Q: How does a small helical binder grip strands rich in alanine and flanked by arginines? The site pairs a shallow nonpolar surface with positive charge, and belongs to the urease accessory protein UreE from Derxia.

Target: MLQVRTVSSSPAPADGLRRLRLPFDARQRSRLAATLADGTAVALALPRGTVLHDGDQLVASTGEHLLVEAEAEPVMRVTALSPYLLMRALYHLANRHVAVQIAEDHLLIERDPVLARMLAGLGAEVVADEAPFDPETGAYAHSHGADAHGHHHHADEFDPVSASVGEQLSIEAHARRARGEA

Starting minibinder: SEEERKRRRQDAIDRIFDAALDKPPGVKSEEDREAIKAVGREAQEENRDDPEFQAELEQLVELLSQ

A: All structures and outcomes here are computed, not measured. The binder starts with Phe17, Leu63 and Leu64 around target Ala33, while its Asp14, Asp18 and Glu56 pair with target arginines.

Q: Does changing binder Glu2 to Ser and Leu63 to Asn improve recognition?

A: No, predicted recognition worsens. Glu2 has no stable contact, but Leu63, in helix 3, covers target Ala33 and Ala41, which polar Asn may suit poorly. The variant cannot be placed reliably.

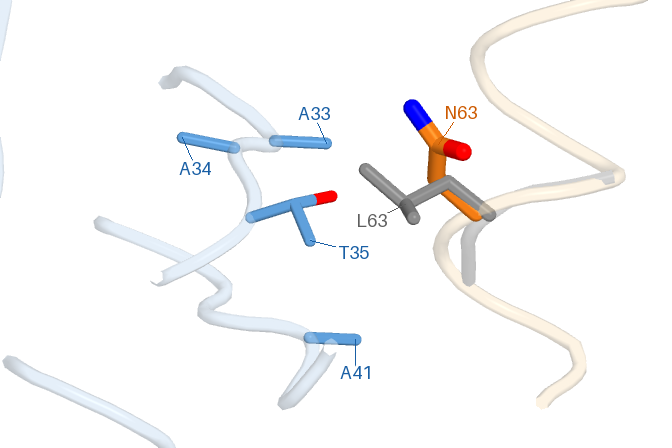
Leu63 to Asn near target Ala33 and Ala41, with the old side chain gray, the new orange and the target's residues blue. The close-ups each come from a single predicted structure, whose polar contacts are dashed; only those that persist from model to model count as bonds in the text.

Q: Suppose we swap Asp18 to Leu and Leu64 to Ser. Is that an upgrade?

A: No, a large predicted downgrade, with no dependable pose. Helix 1 gives up the charge pairing Asp18 with target Arg31, and helix 3 its Leu64 packing against Ala33. Either could be responsible.

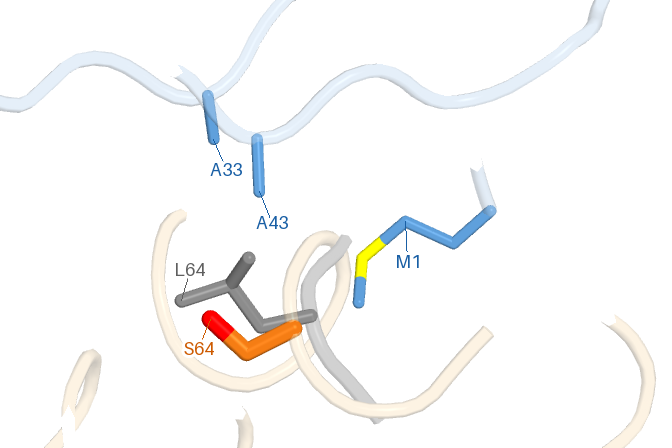
Leu64 to Ser near target Met1, Ala33 and Ala43.

Q: With Phe17 to Leu and Leu60 to Trp, would binding get stronger?

A: Yes, it is predicted to. Leu17 keeps the contacts with target Arg31, Leu32 and Ala33 and adds Ala43. Where Leu60 only grazes Ala33, the broad Trp ring covers Ala33, Ala34 and Thr35, plausibly burying more surface. Binder Asp14 switches from target Arg31 to Arg29. Both changes enter the working design.

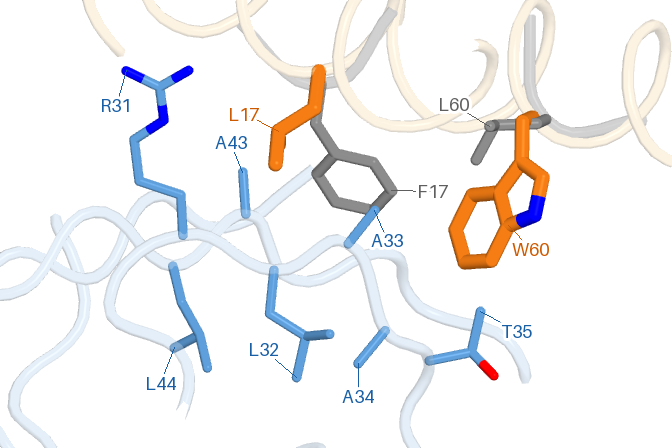
Phe17 to Leu and Leu60 to Trp beside target residues Arg31 through Thr35.

Q: Are Lys6 to Glu and Leu17 to Phe predicted to strengthen or weaken binding?

A: To weaken it, in the prediction. Position 6 has no lasting contact either way. Phe17 touches the same residues as Leu, but the binder shifts, and its Asp18 loses target Arg31 while Asp14 regains it. Perhaps Phe17 and Trp60 are too bulky together.

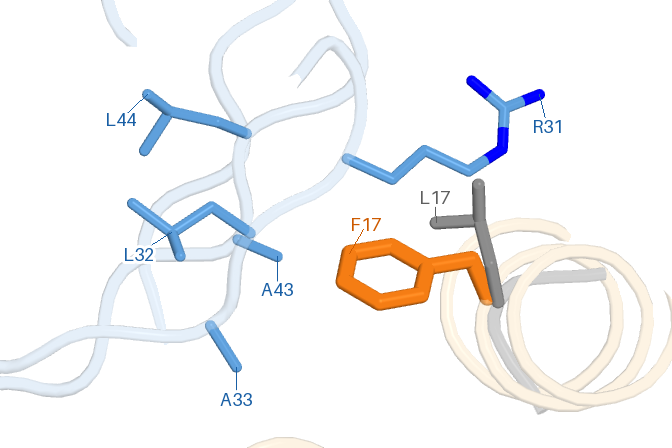
Leu17 to Phe against target Arg31, Leu32, Ala33 and Ala43.

Q: Estimate whether Pro25 to Tyr with Gln66 to Ile improves, impairs or maintains binding.

A: It likely impairs predicted binding severely, leaving the placement uncertain. These loop residues only brush the target, Pro25 at Gln3 and Ser61, Gln66 at Met1. Such light contacts don't explain the drop.

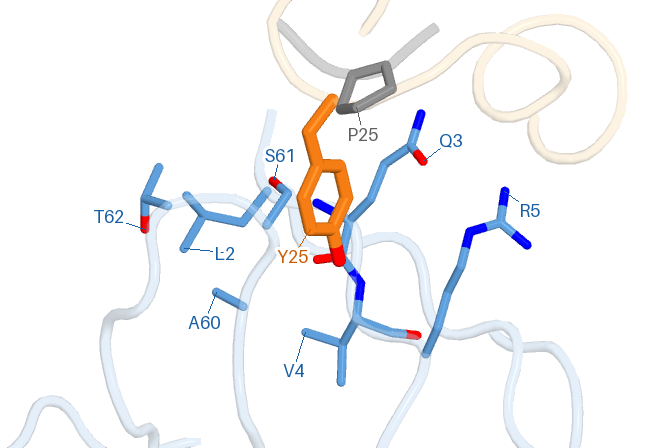
Pro25 to Tyr near target Gln3 and Ser61.

Q: Do Gln10 to Trp and Lys23 to Tyr improve recognition?

A: No, modelled recognition worsens greatly, and no clear pose emerges. In the working design, Gln10 hydrogen bonds to target Arg29, and loop residue Lys23 has a backbone hydrogen bond with target Gln3. Bulky rings might disturb either.

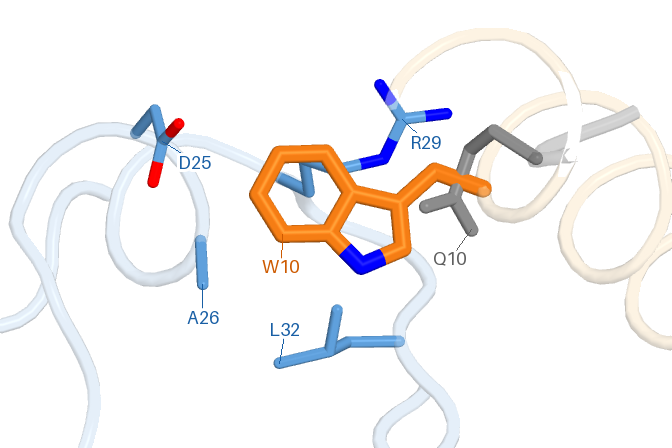
Gln10 to Trp near target Arg29 and Leu32.

Q: Would swapping Asp14 to Gln and Leu63 to Gln be an upgrade?

A: No, a steep predicted downgrade, without a trustworthy pose. Neutral Gln cannot reproduce Asp14's salt bridge to target Arg29. Leu63 now only skims the target around Thr35 and Ala41, so the charge is the likelier cause, though unproven.

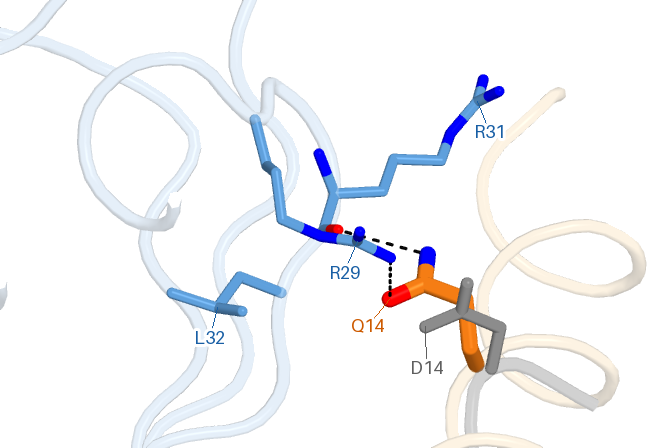
Asp14 to Gln near target Arg29 and Arg31.

Q: If the binder carried Gln10 to Trp and Leu21 to Phe, would it bind more strongly?

A: No, it is expected to weaken. Trp10 trades the hydrogen bond for packing on target Asp25, Ala26, Arg29 and Leu32. Phe21, also in helix 1, keeps Leu's contacts with Gln3, Ala43 and Ala45 and adds packing on Arg5. But the binder moves, separating its Leu17 from Ala33 and its Trp60 from Thr35. Gains at the edges may cost fit in the middle.

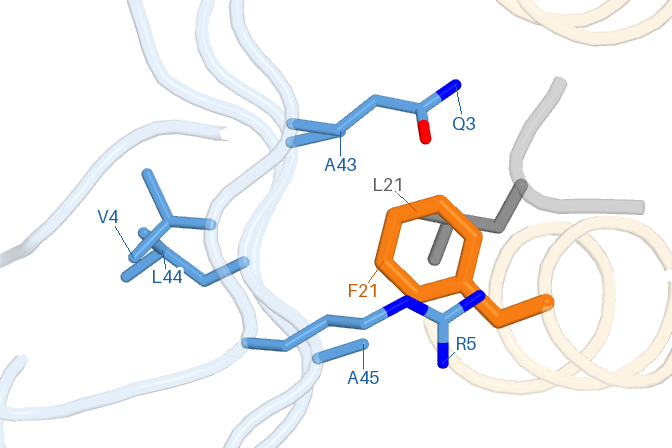
Leu21 to Phe beside target Gln3, Arg5, Ala43 and Ala45.

Q: Should Ala20 to His with Leu64 to Trp strengthen or weaken binding?

A: It is predicted to weaken it sharply, with no settled pose. Both original residues rest on target Met1, where larger rings may lack room.

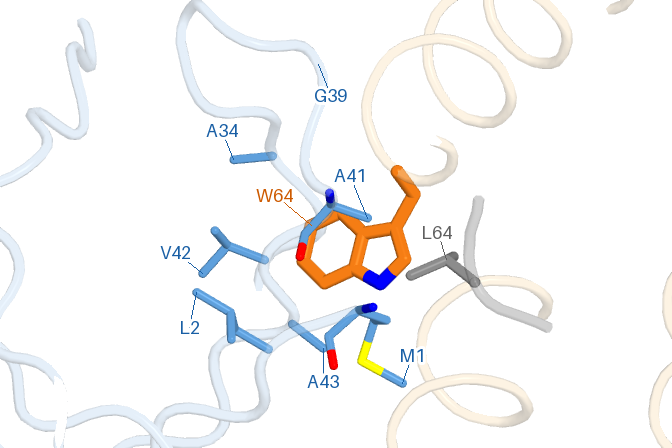
Leu64 to Trp near target Met1, Ala41 and Ala43.

Q: What is your estimate for Ile13 to Phe with Leu63 to Phe?

A: Likely a major impairment, and the prediction finds no convincing placement. Ile13 just reaches target Ala33, and Leu63 lightly meets Met1, Thr35, Gly39 and Ala41. Light contact need not mean spare room, and rigid rings could crowd the helices.

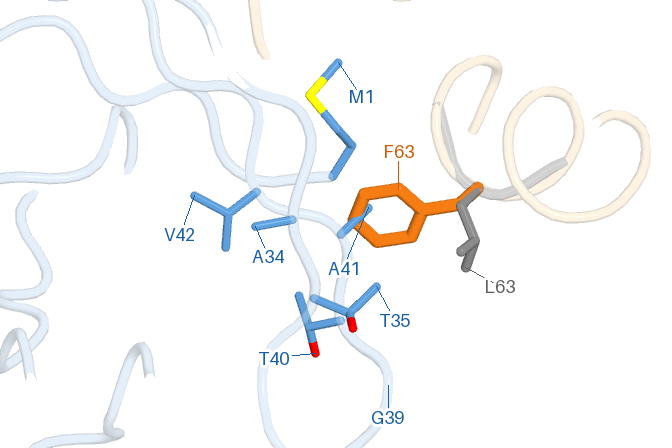
Leu63 to Phe near target Met1, Thr35 and Ala41.

Q: Does Asp14 to Ala with Ala20 to Ser confer better recognition?

A: No, computed recognition is far worse and the pose unresolved. Ala14 cannot form the salt bridge to target Arg29, and Ser20 brings a hydroxyl to a nonpolar contact with Met1. Two steps removing Asp14 now suggest its charge matters, though neither isolates it.

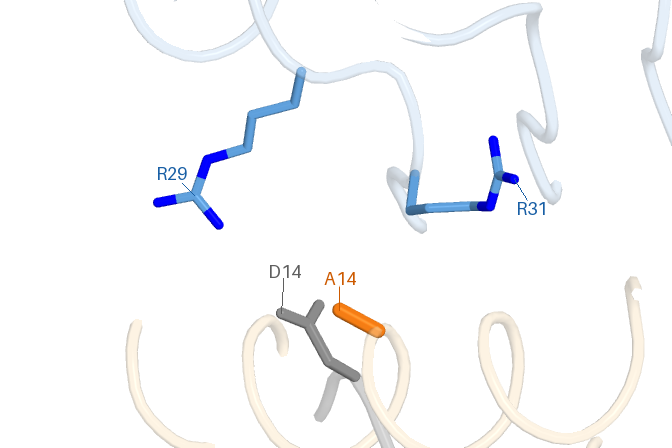
Asp14 to Ala near target Arg29 and Arg31.

Q: Suppose we try Leu17 to Phe and Trp60 to Gln. An upgrade?

A: Yes, a predicted upgrade, and both carry forward. Phe17 lies on target Arg31, Leu32 and Ala33, giving up Ala43. Gln60 covers less than Trp but hydrogen bonds to the backbone of Ala33. Binder Asp14 returns to Arg31, Glu56 pairs with Arg29, and Leu63 regains Ala33.

This design differs from the start only by Leu60 to Gln, which isolates that change as a gain. An amide can satisfy a strand's exposed backbone, as Leu cannot.

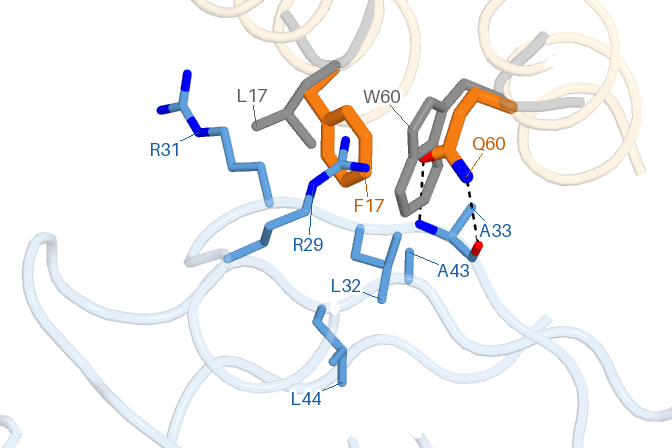
Leu17 to Phe and Trp60 to Gln beside target Arg31, Leu32 and Ala33.

Q: Would Lys6 to Glu and Gln10 to Glu make binding stronger?

A: No, predicted binding weakens drastically, with no reliable pose. Lys6 holds no steady contact and Gln10 now grazes target Arg48. An acid near arginine sounds favorable, so the contacts offer no explanation.

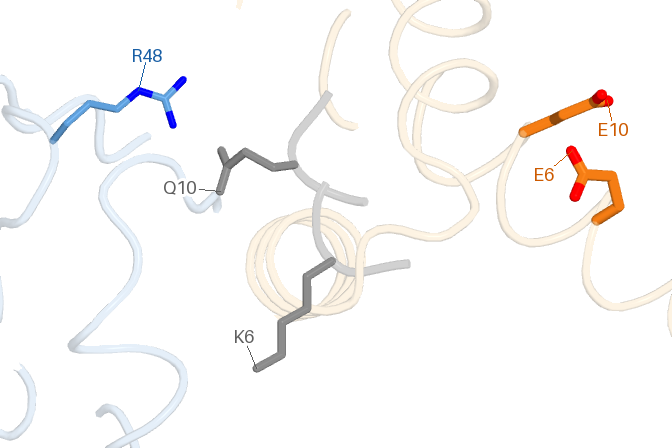
Gln10 to Glu and Lys6 to Glu, with target Arg48.

Q: Is Lys6 to Glu with Val27 to Pro predicted to strengthen or weaken binding?

A: It is predicted to strengthen it, and both join the working design. Neither position touches the target consistently, before or after, but binder Asp14 gains a backbone hydrogen bond with Arg31. Pro27 may stiffen its loop, though the cause is unclear.

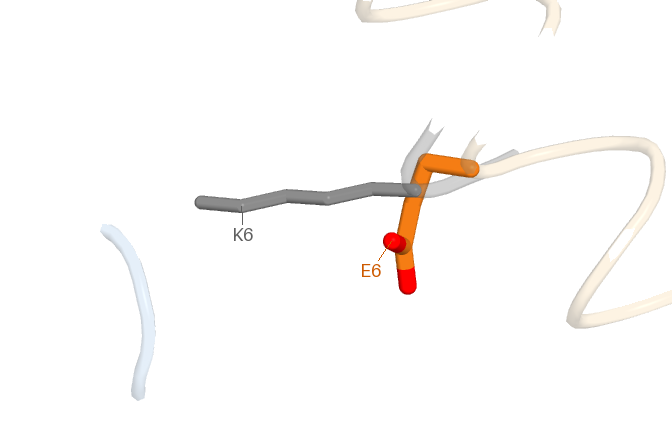
Lys6 to Glu, with no target residue close enough to draw.

Q: Estimate the effect of Glu6 to Lys with Gln10 to Leu.

A: Predicted binding likely holds about level, so the working design stays. Position 6 remains out of contact. Leu10 packs on target Glu157 instead of brushing Arg48, while Asp14's backbone hydrogen bond disappears. This hints that Glu6 is dispensable.

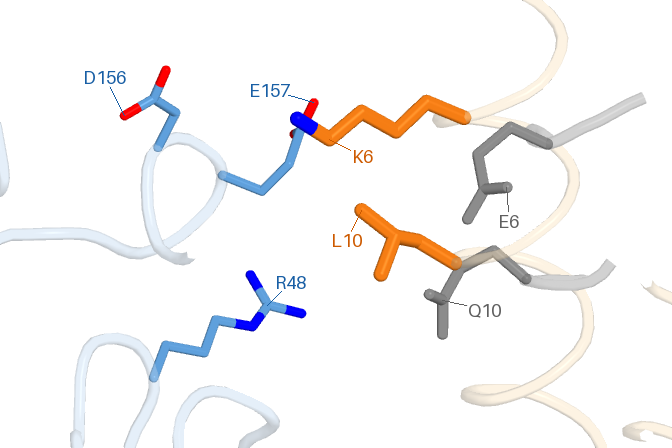
Gln10 to Leu and Glu6 to Lys, with target Arg48 and Glu157.

Q: Which design is best overall?

A: The one carrying Lys6 to Glu, Val27 to Pro and Leu60 to Gln, with a confident predicted interface that ranks far above the start.

Final sequence: SEEERERRRQDAIDRIFDAALDKPPGPKSEEDREAIKAVGREAQEENRDDPEFQAELEQQVELLSQ

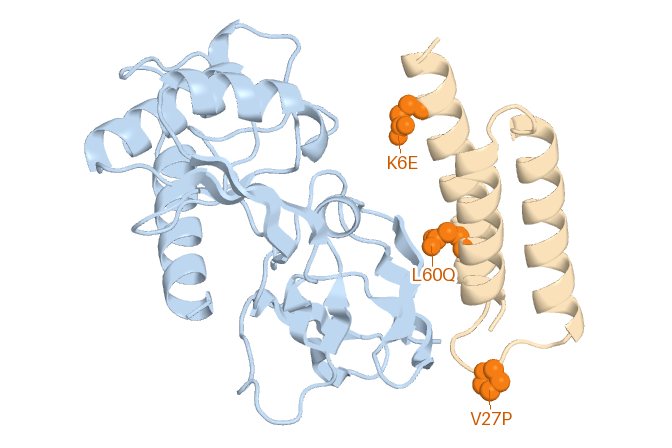
The final complex, with the target pale blue, the binder pale orange and side chains differing from the start as orange spheres.

Q: What does this target want from a binder?

A: The predictions favor nonpolar cover around target Ala33 from binder Phe17, Leu63 and Leu64, with Gln60 bonding to its backbone and Leu21 against target Gln3. They favor acids facing the arginines: Asp14 to Arg31 and Arg48, Asp18 to Arg31, and Glu56 to Arg29.

They disfavor neutralizing Asp14 or Asp18, making positions 63 or 64 polar, and adding rings at 10, 13, 20, 21, 63 or 64, although these warnings all come from paired changes. Position 17 seems to depend on position 60, with Leu suiting Trp and Phe suiting Gln.